Biochemist: This site on an ArsR-type helix-turn-helix protein from candidate-phyla bacteria mixes acidic, basic and hydrophobic side chains. How does a nanobody satisfy them all?

The target: MNNLQLHEQYLKVLASKKRLHILLYLRRNKLATVNELADAIDLKKQATSKHLRILRLAKIVKPNKKGLFVKYRLALPQEKMVRQVLSVIQ

The starting nanobody: QVQLVESGGGLVQAGGSLRLSCAASGSIYNILRMGWYRQAPGKERELVAAISVFDDIKYADSVKGRFTISRDNAKNTVYLQMNSLKPEDTAVYYCNFRQRNRNYGRGSIITYWGKGTPVTVSS

In silico complex, binder last:
């Protein structure tokens, strides 16, 4: 995959107000469950989970099981394009 | 230990306006969502409007275009501007805050309710 194709893929993943809000929330709060993200972005749990799956498959967020709950966090190290977009839209 | 206090209800003629306020006090921690619900006599409590921490707004179909929800984060206050009131809007209005639990490793969300403020719209 060439560099332009990779940039296009990240831009497509980031082209969602709801996904950008998930990322901003996680940057501010470090960890969140699906239910908390659903409340924060005003979506149902299932729709929120679909957004998280898109972000997870792109390796932008990671699931982190703590006890009985799955919590999501921003992946580290984070892709440069993702960092730059979040710094601009904050 | 969050206490919600509604104000701004009362009696108003059809076509009139009211502005409801709900101020939160106490152990406020990471509010996720705020909203207004109402309950008319003999009916179940229903969502009127909600606003998220990112200002995503939802309205019941029956109030769209007439009601406006807003918030003031500095005052931990949510507002409901109610215009073009109809007798069908007569109800007790409750504010609702959904907050992240401080012992968050357990994944809890804490929901707080106000005691309600009556609104009566006469024809």
């Amino acid at each position: 995959m060439n560099n332009l194709q990779l940039h296009e893929q990240y831009l497509k993943v980031l082209a969602s107000k709801k996904r950008l809000h998930i990322l901003l929330y996680l940057r501010r709060n470090k960890l969140a469950t699906v239910n908390e993200l659903a409340d924060a972005i005003d979506l149902k749990k299932q729709a929120t989970s679909k957004h998280l799956r898109i972000l997870r498959l792109a390796k932008i967020v990671k699931p982190n099981k703590k006890g009985l709950f799955v919590k999501y966090r921003l992946a580290l190290p984070q892709e440069k394009m993702v960092r730059q977009v979040l710094s601009v839209i904050q | 230990q969050v206490q919600l206090v509604e104000s701004g209800g009362g009696l108003v003629q059809a076509g009139g306006s009211l502005r409801l306020s709900c101020a939160a006090s106490g152990s406020i921690y990471n509010i996720l969502r705020m909203g207004w619900y109402r309950q008319a006599p003999g009916k179940e409590r229903e969502l009127v409007a909600a606003i998220s921490v990112f200002d995503d707004i939802k309205y019941a179909d029956s109030v769209k275009g007439r009601f406006t929800i807003s918030r003031d984060n500095a005052k931990n206050t949510v507002y409901l501007q109610m215009n073009s009131l109809k007798p069908e809007d007569t109800a007790v209005y409750y504010c609702n805050f959904r907050q992240r639990n401080r012992n968050y490793g357990r994944g809890s969300i804490i929901t707080y309710w106000g005691k309600g403020t009556p609104v009566t719209v006469s024809s």

Structural biologist: Every structure and outcome here is computed, with nothing measured. Numbering runs sequentially along each chain, without an antibody scheme. Each mutant is built on the current lead, initially this nanobody, and compared with it.

Biochemist: The binder's R98, in CDR3, forms a salt bridge with the target's D39. True or false: R98N weakens binding.

Structural biologist: True, predicted binding is far weaker, and no reliable pose emerges. Asparagine is shorter and uncharged, so the bridge is presumably lost.

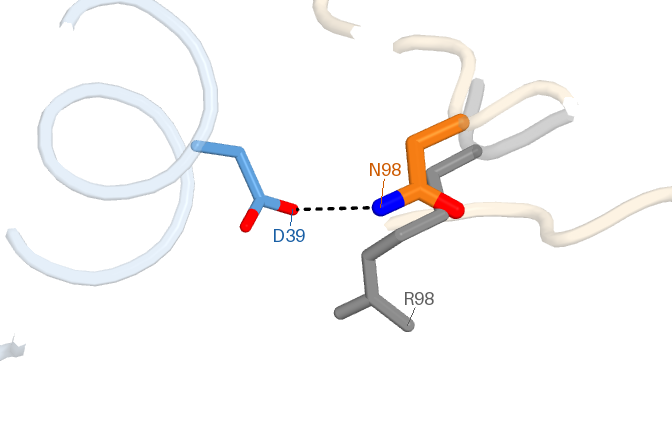
R98N beside the target's D39, with the old side chain gray, the new orange and target residues blue. Only one of the repeated predictions is pictured each time, with dashes for its possible hydrogen bonds; a bond that most other predictions lack is treated as absent in the text.

Biochemist: V53, in CDR2, rests against the target's A40. Is V53S harmful or helpful?

Structural biologist: Very harmful in the model, which finds no convincing complex. Serine probably offers too little hydrophobic surface to that methyl group.

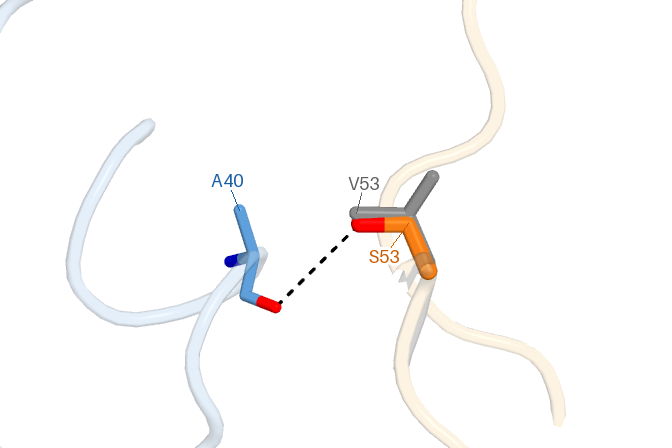
V53S beside the target's A40.

Biochemist: S52 in CDR2 hydrogen-bonds to the target's A40 backbone, while Y104 in CDR3 touches the target's T33 and K71 and hydrogen-bonds to E36. Is the S52Y/Y104F mutant a stronger binder?

Structural biologist: No, it is predicted to be much weaker, with an uncertain pose. Crowding at 52 or the missing hydroxyl at 104 could be responsible.

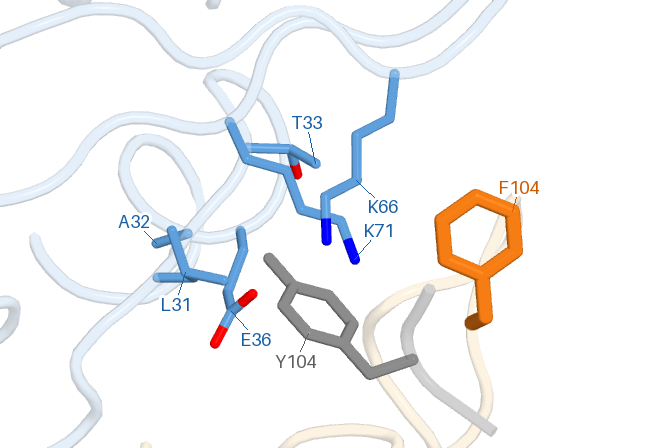
Y104F with the target's T33, E36 and K71.

Biochemist: K58, in CDR2, pairs with the target's D42. Does K58R weaken or strengthen the grip?

Structural biologist: It strengthens the predicted grip greatly, making this the current lead. Arginine keeps the salt bridge, and its flat guanidinium may fit the carboxylate better. The contacts alone don't explain so large a gain, especially as Y104 loses its hydrogen bond to the target's E36.

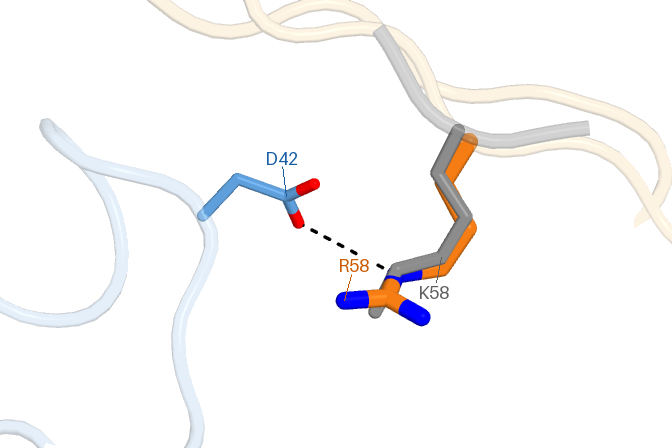
K58R beside the target's D42.

Biochemist: N30, in CDR1, hydrogen-bonds to the target's Y25 and N29, and S52 to its A40 backbone. Does N30S with S52N favour binding or disfavour it?

Structural biologist: The prediction strongly disfavours it. N52 keeps the backbone bond and packs against the target's A40 and D42, but S30 only grazes N29. Serine may be too short, though either mutation could be at fault.

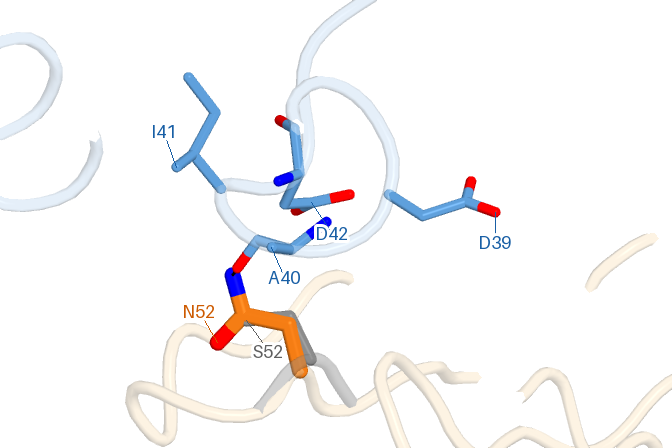
S52N with the target's A40 and D42.

Biochemist: S52 has that backbone bond, and I109 in CDR3 lies against the target's N35 and E36. True or false: S52T with I109V weakens binding.

Structural biologist: False, computed binding is stronger, and both mutations join the current lead. T52 trades the bond for packing on the target's A40 and D42, V109 keeps the same neighbours, and the binder's R33 gains a salt bridge to the target's D39. The fit may be snugger, but neither mutation can take sole credit.

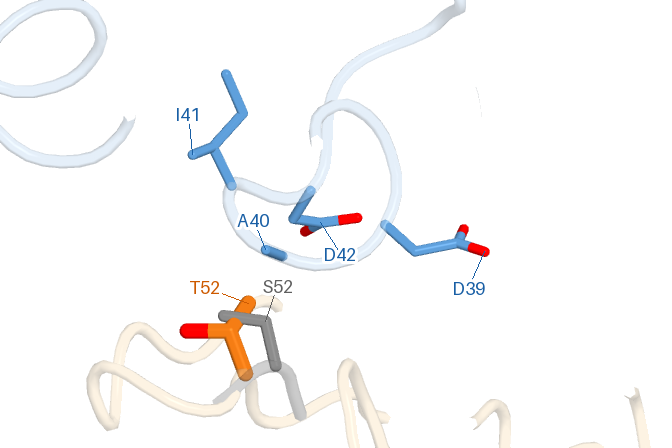
S52T with the target's A40 and D42.

Biochemist: D56, in CDR2, forms a salt bridge with the target's K17 and a hydrogen bond with its H21. Is D56H harmful or helpful?

Structural biologist: Harmful, by prediction. Histidine touches the target's K17, K18, H21, I41 and D42, hydrogen-bonding to K18 and H21. Those contacts apparently fail to repay the lost salt bridges, here and between the binder's R33 and the target's D39.

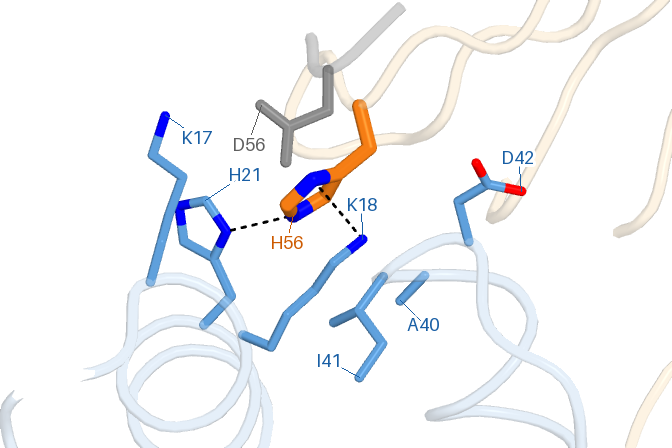
D56H among the target's K17, K18, H21, I41 and D42.

Biochemist: V53 touches the target's A40, and neighbouring F54 lies across its H21, L24, Y25 and A40. Is the V53T/F54L mutant a stronger binder?

Structural biologist: No, it is expected to be far weaker. T53 adds contact with the target's Y25 and a hydrogen bond to R28, but L54 reaches only H21 and A40. The patch may need a broad ring, although the two effects can't be separated.

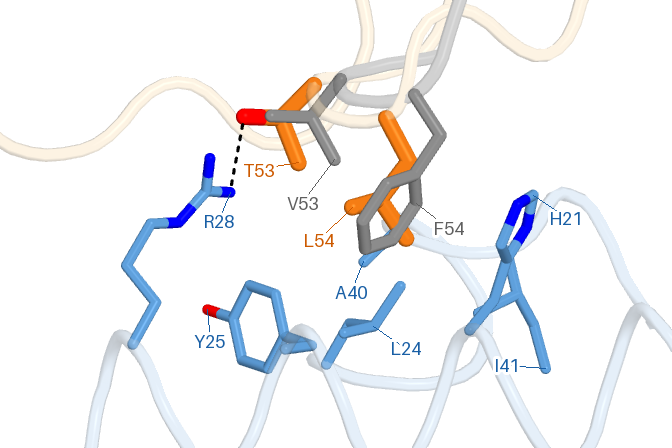
V53T and F54L with the target's H21, L24, Y25, R28 and A40.

Biochemist: S108, in CDR3, hydrogen-bonds to the target's T33 and touches its E36. Does S108D loosen or tighten the grip?

Structural biologist: Neither; the modelled grip is essentially unchanged, so serine stays. Aspartate hydrogen-bonds to the target's T33 and N35 and touches F69, but placing an acid near E36 may cancel any benefit.

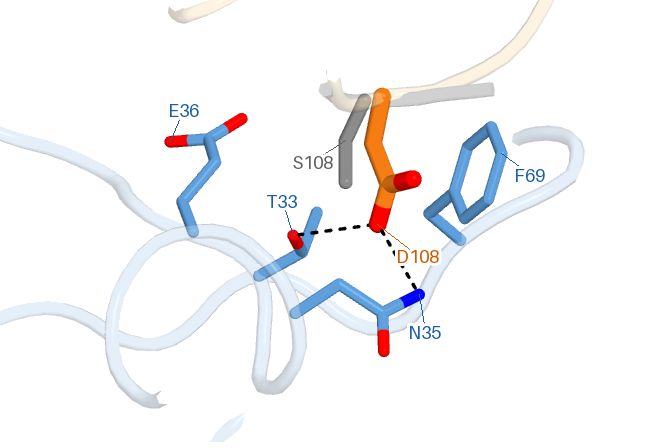
S108D with the target's T33, N35, E36 and F69.

Biochemist: G105, also in CDR3, has no lasting contact with the target. Does G105A favour binding or disfavour it?

Structural biologist: Neither, the prediction suggests, and glycine stays. Alanine makes no lasting contact either, so the loop seems to have room for a methyl group.

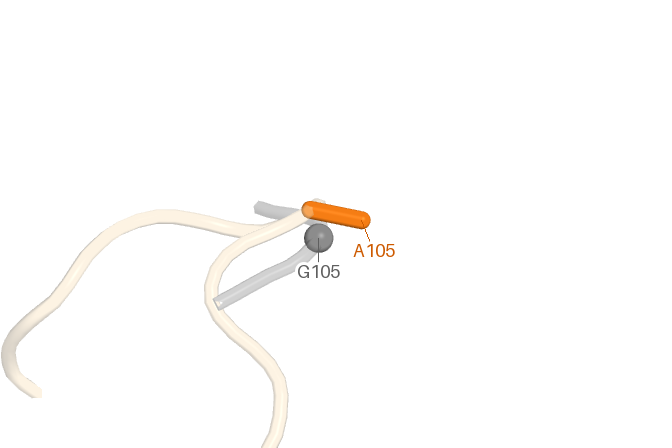
G105A, with no target residue close enough to draw.

Biochemist: R100, in CDR3, forms a salt bridge with the target's E36 and hydrogen-bonds to its N29 and L31 backbone. True or false: R100M weakens binding.

Structural biologist: True, the predicted loss is large, leaving no trustworthy pose. Methionine is long but lacks both charge and side-chain hydrogen-bond donors, so that network probably collapses.

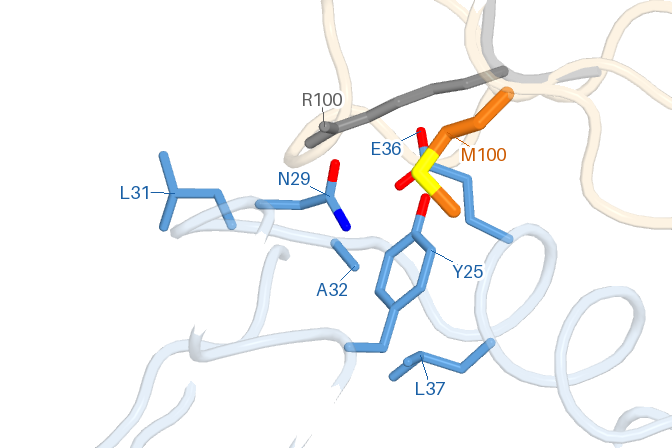
R100M, laid onto the earlier design's pose, near the target's N29, L31 and E36.

Biochemist: V109 sits against the target's N35 and E36. Is V109Y harmful or helpful?

Structural biologist: Very harmful by computation, and the binder cannot be placed reliably. A space that accepts isoleucine or valine may be too tight for tyrosine.

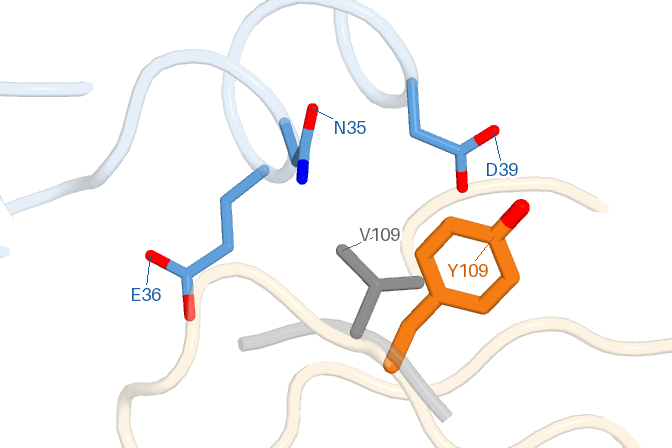
V109Y beside the target's N35, E36 and D39.

Biochemist: D56 still pairs with the target's K17 and hydrogen-bonds to its H21. Is the D56Y mutant a stronger binder?

Structural biologist: Yes, it is predicted to be stronger and becomes the current lead. Tyrosine spreads over the target's K17, K18, H21, I41 and D42, keeping a hydrogen bond to H21, and the binder's T52 gains the A40 backbone bond. Histidine makes much the same contacts, so they don't explain the difference; perhaps the larger, more hydrophobic ring covers the patch better.

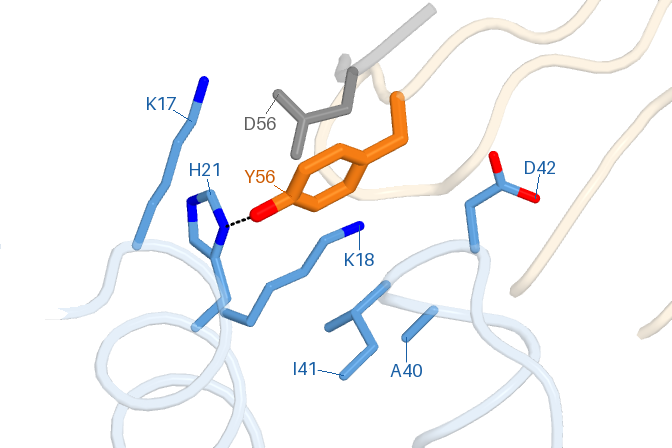
D56Y among the target's K17, K18, H21, I41 and D42.

Biochemist: Y56 covers that patch, and T52 has its backbone bond and packs against the target's A40 and D42. Does T52A with Y56T weaken or strengthen the grip?

Structural biologist: It weakens the predicted grip severely. A52 only brushes the target, and T56 keeps just the contact with its D42. Shrinking both probably leaves CDR2 poorly packed.

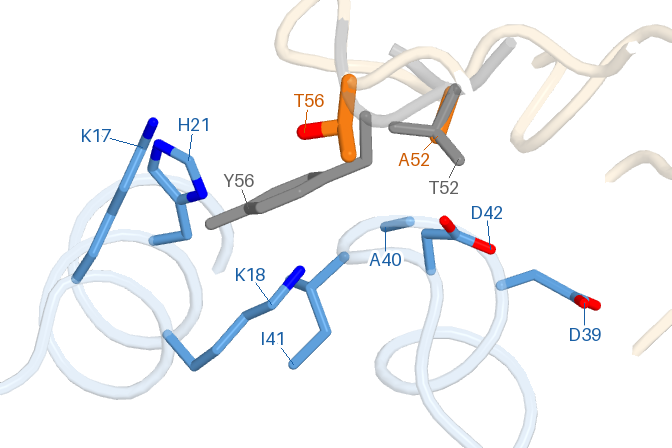
T52A and Y56T with the target's K17, K18, H21, A40 and D42.

Biochemist: T52 bonds to the target's A40 backbone, and R58 pairs with its D42. Does T52I with R58H favour binding or disfavour it?

Structural biologist: The model heavily disfavours it and settles on no dependable pose. Isoleucine lacks the hydroxyl, and histidine is shorter than arginine and mostly neutral. Either could matter.

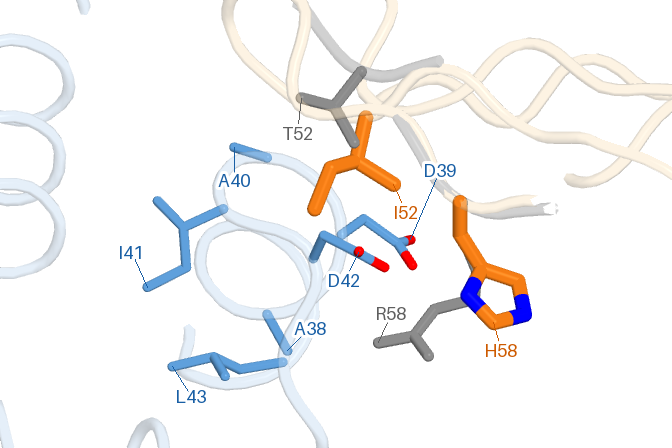
T52I and R58H, laid onto the earlier design's pose, near the target's A40 and D42.

Biochemist: F54 now contacts the target's H21, Y25, A40 and I41, while G107 in CDR3 skims its F69. True or false: F54T with G107N weakens binding.

Structural biologist: True, predicted binding falls sharply. T54 hydrogen-bonds to the target's A40 backbone but packs only against H21, and N107 still just skims F69. The missing ring is the likelier cause, though losing glycine's flexibility could contribute.

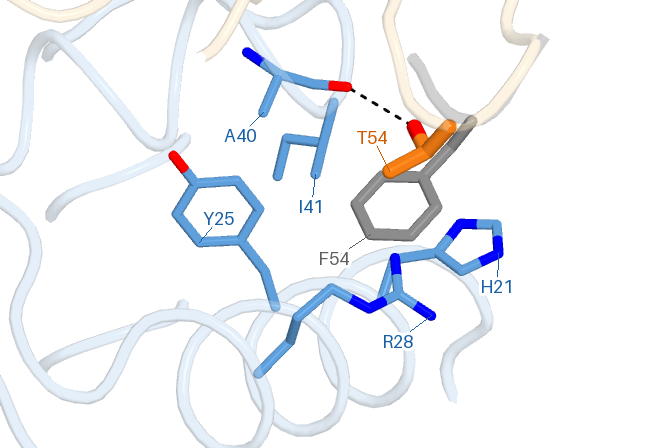
F54T with the target's H21, Y25, A40 and I41.

Biochemist: Y56 spans the target's K17, K18, H21, I41 and D42. Is Y56S harmful or helpful?

Structural biologist: Harmful, according to the prediction. Serine makes only slight contact with the target's H21, apparently supplying neither tyrosine's coverage nor aspartate's charge.

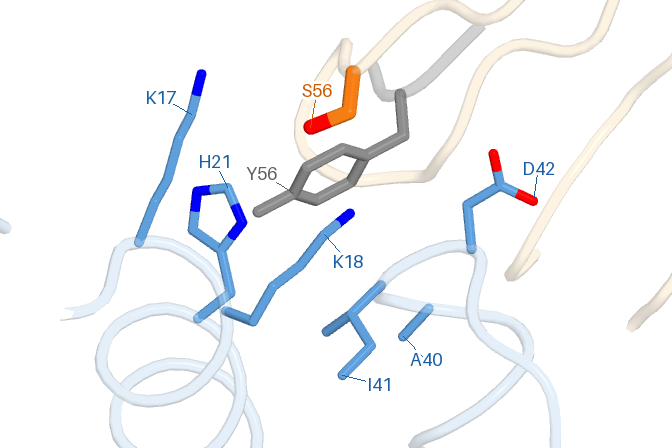
Y56S with the target's K17, K18, H21, I41 and D42.

Biochemist: Which design comes out best overall?

Structural biologist: The one carrying S52T, Y56 from D56Y, K58R and I109V. It has a confidently modelled interface and is predicted to bind far better than the starting nanobody.

Its sequence: QVQLVESGGGLVQAGGSLRLSCAASGSIYNILRMGWYRQAPGKERELVAAITVFDYIRYADSVKGRFTISRDNAKNTVYLQMNSLKPEDTAVYYCNFRQRNRNYGRGSVITYWGKGTPVTVSS

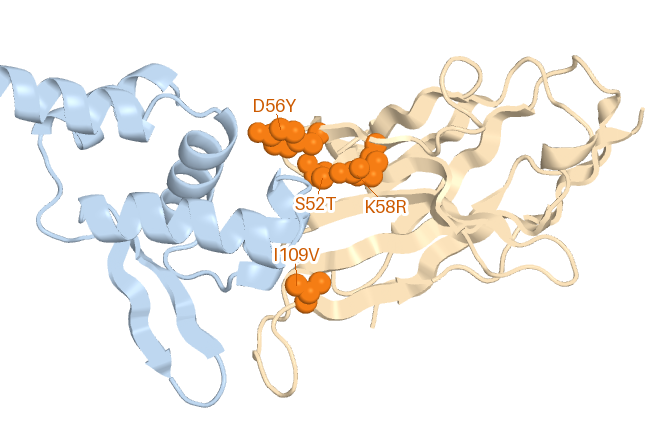
The final complex, with the target pale blue, the binder pale orange and side chains that differ from the start as orange spheres.

Biochemist: So what does this target want from a binder?

Structural biologist: The predictions favour arginines facing its acids: the binder's R58 against D42, R98 against D39 and R100 against E36. In CDR2, they favour valine at 53 on the target's A40 and tyrosine at 56 over its K17, K18, H21 and I41. Phenylalanine at 54 and a small hydroxyl-bearing residue at 52 also look preferred, though that evidence comes from paired mutations. Position 109 suits a compact aliphatic side chain, while 105 tolerates alanine and 108 aspartate.

They argue against neutralising those arginines, putting serine at 53, shrinking the aromatics at 54 and 56, or adding a bulky ring at 109. Extra contacts alone do not guarantee better predicted binding.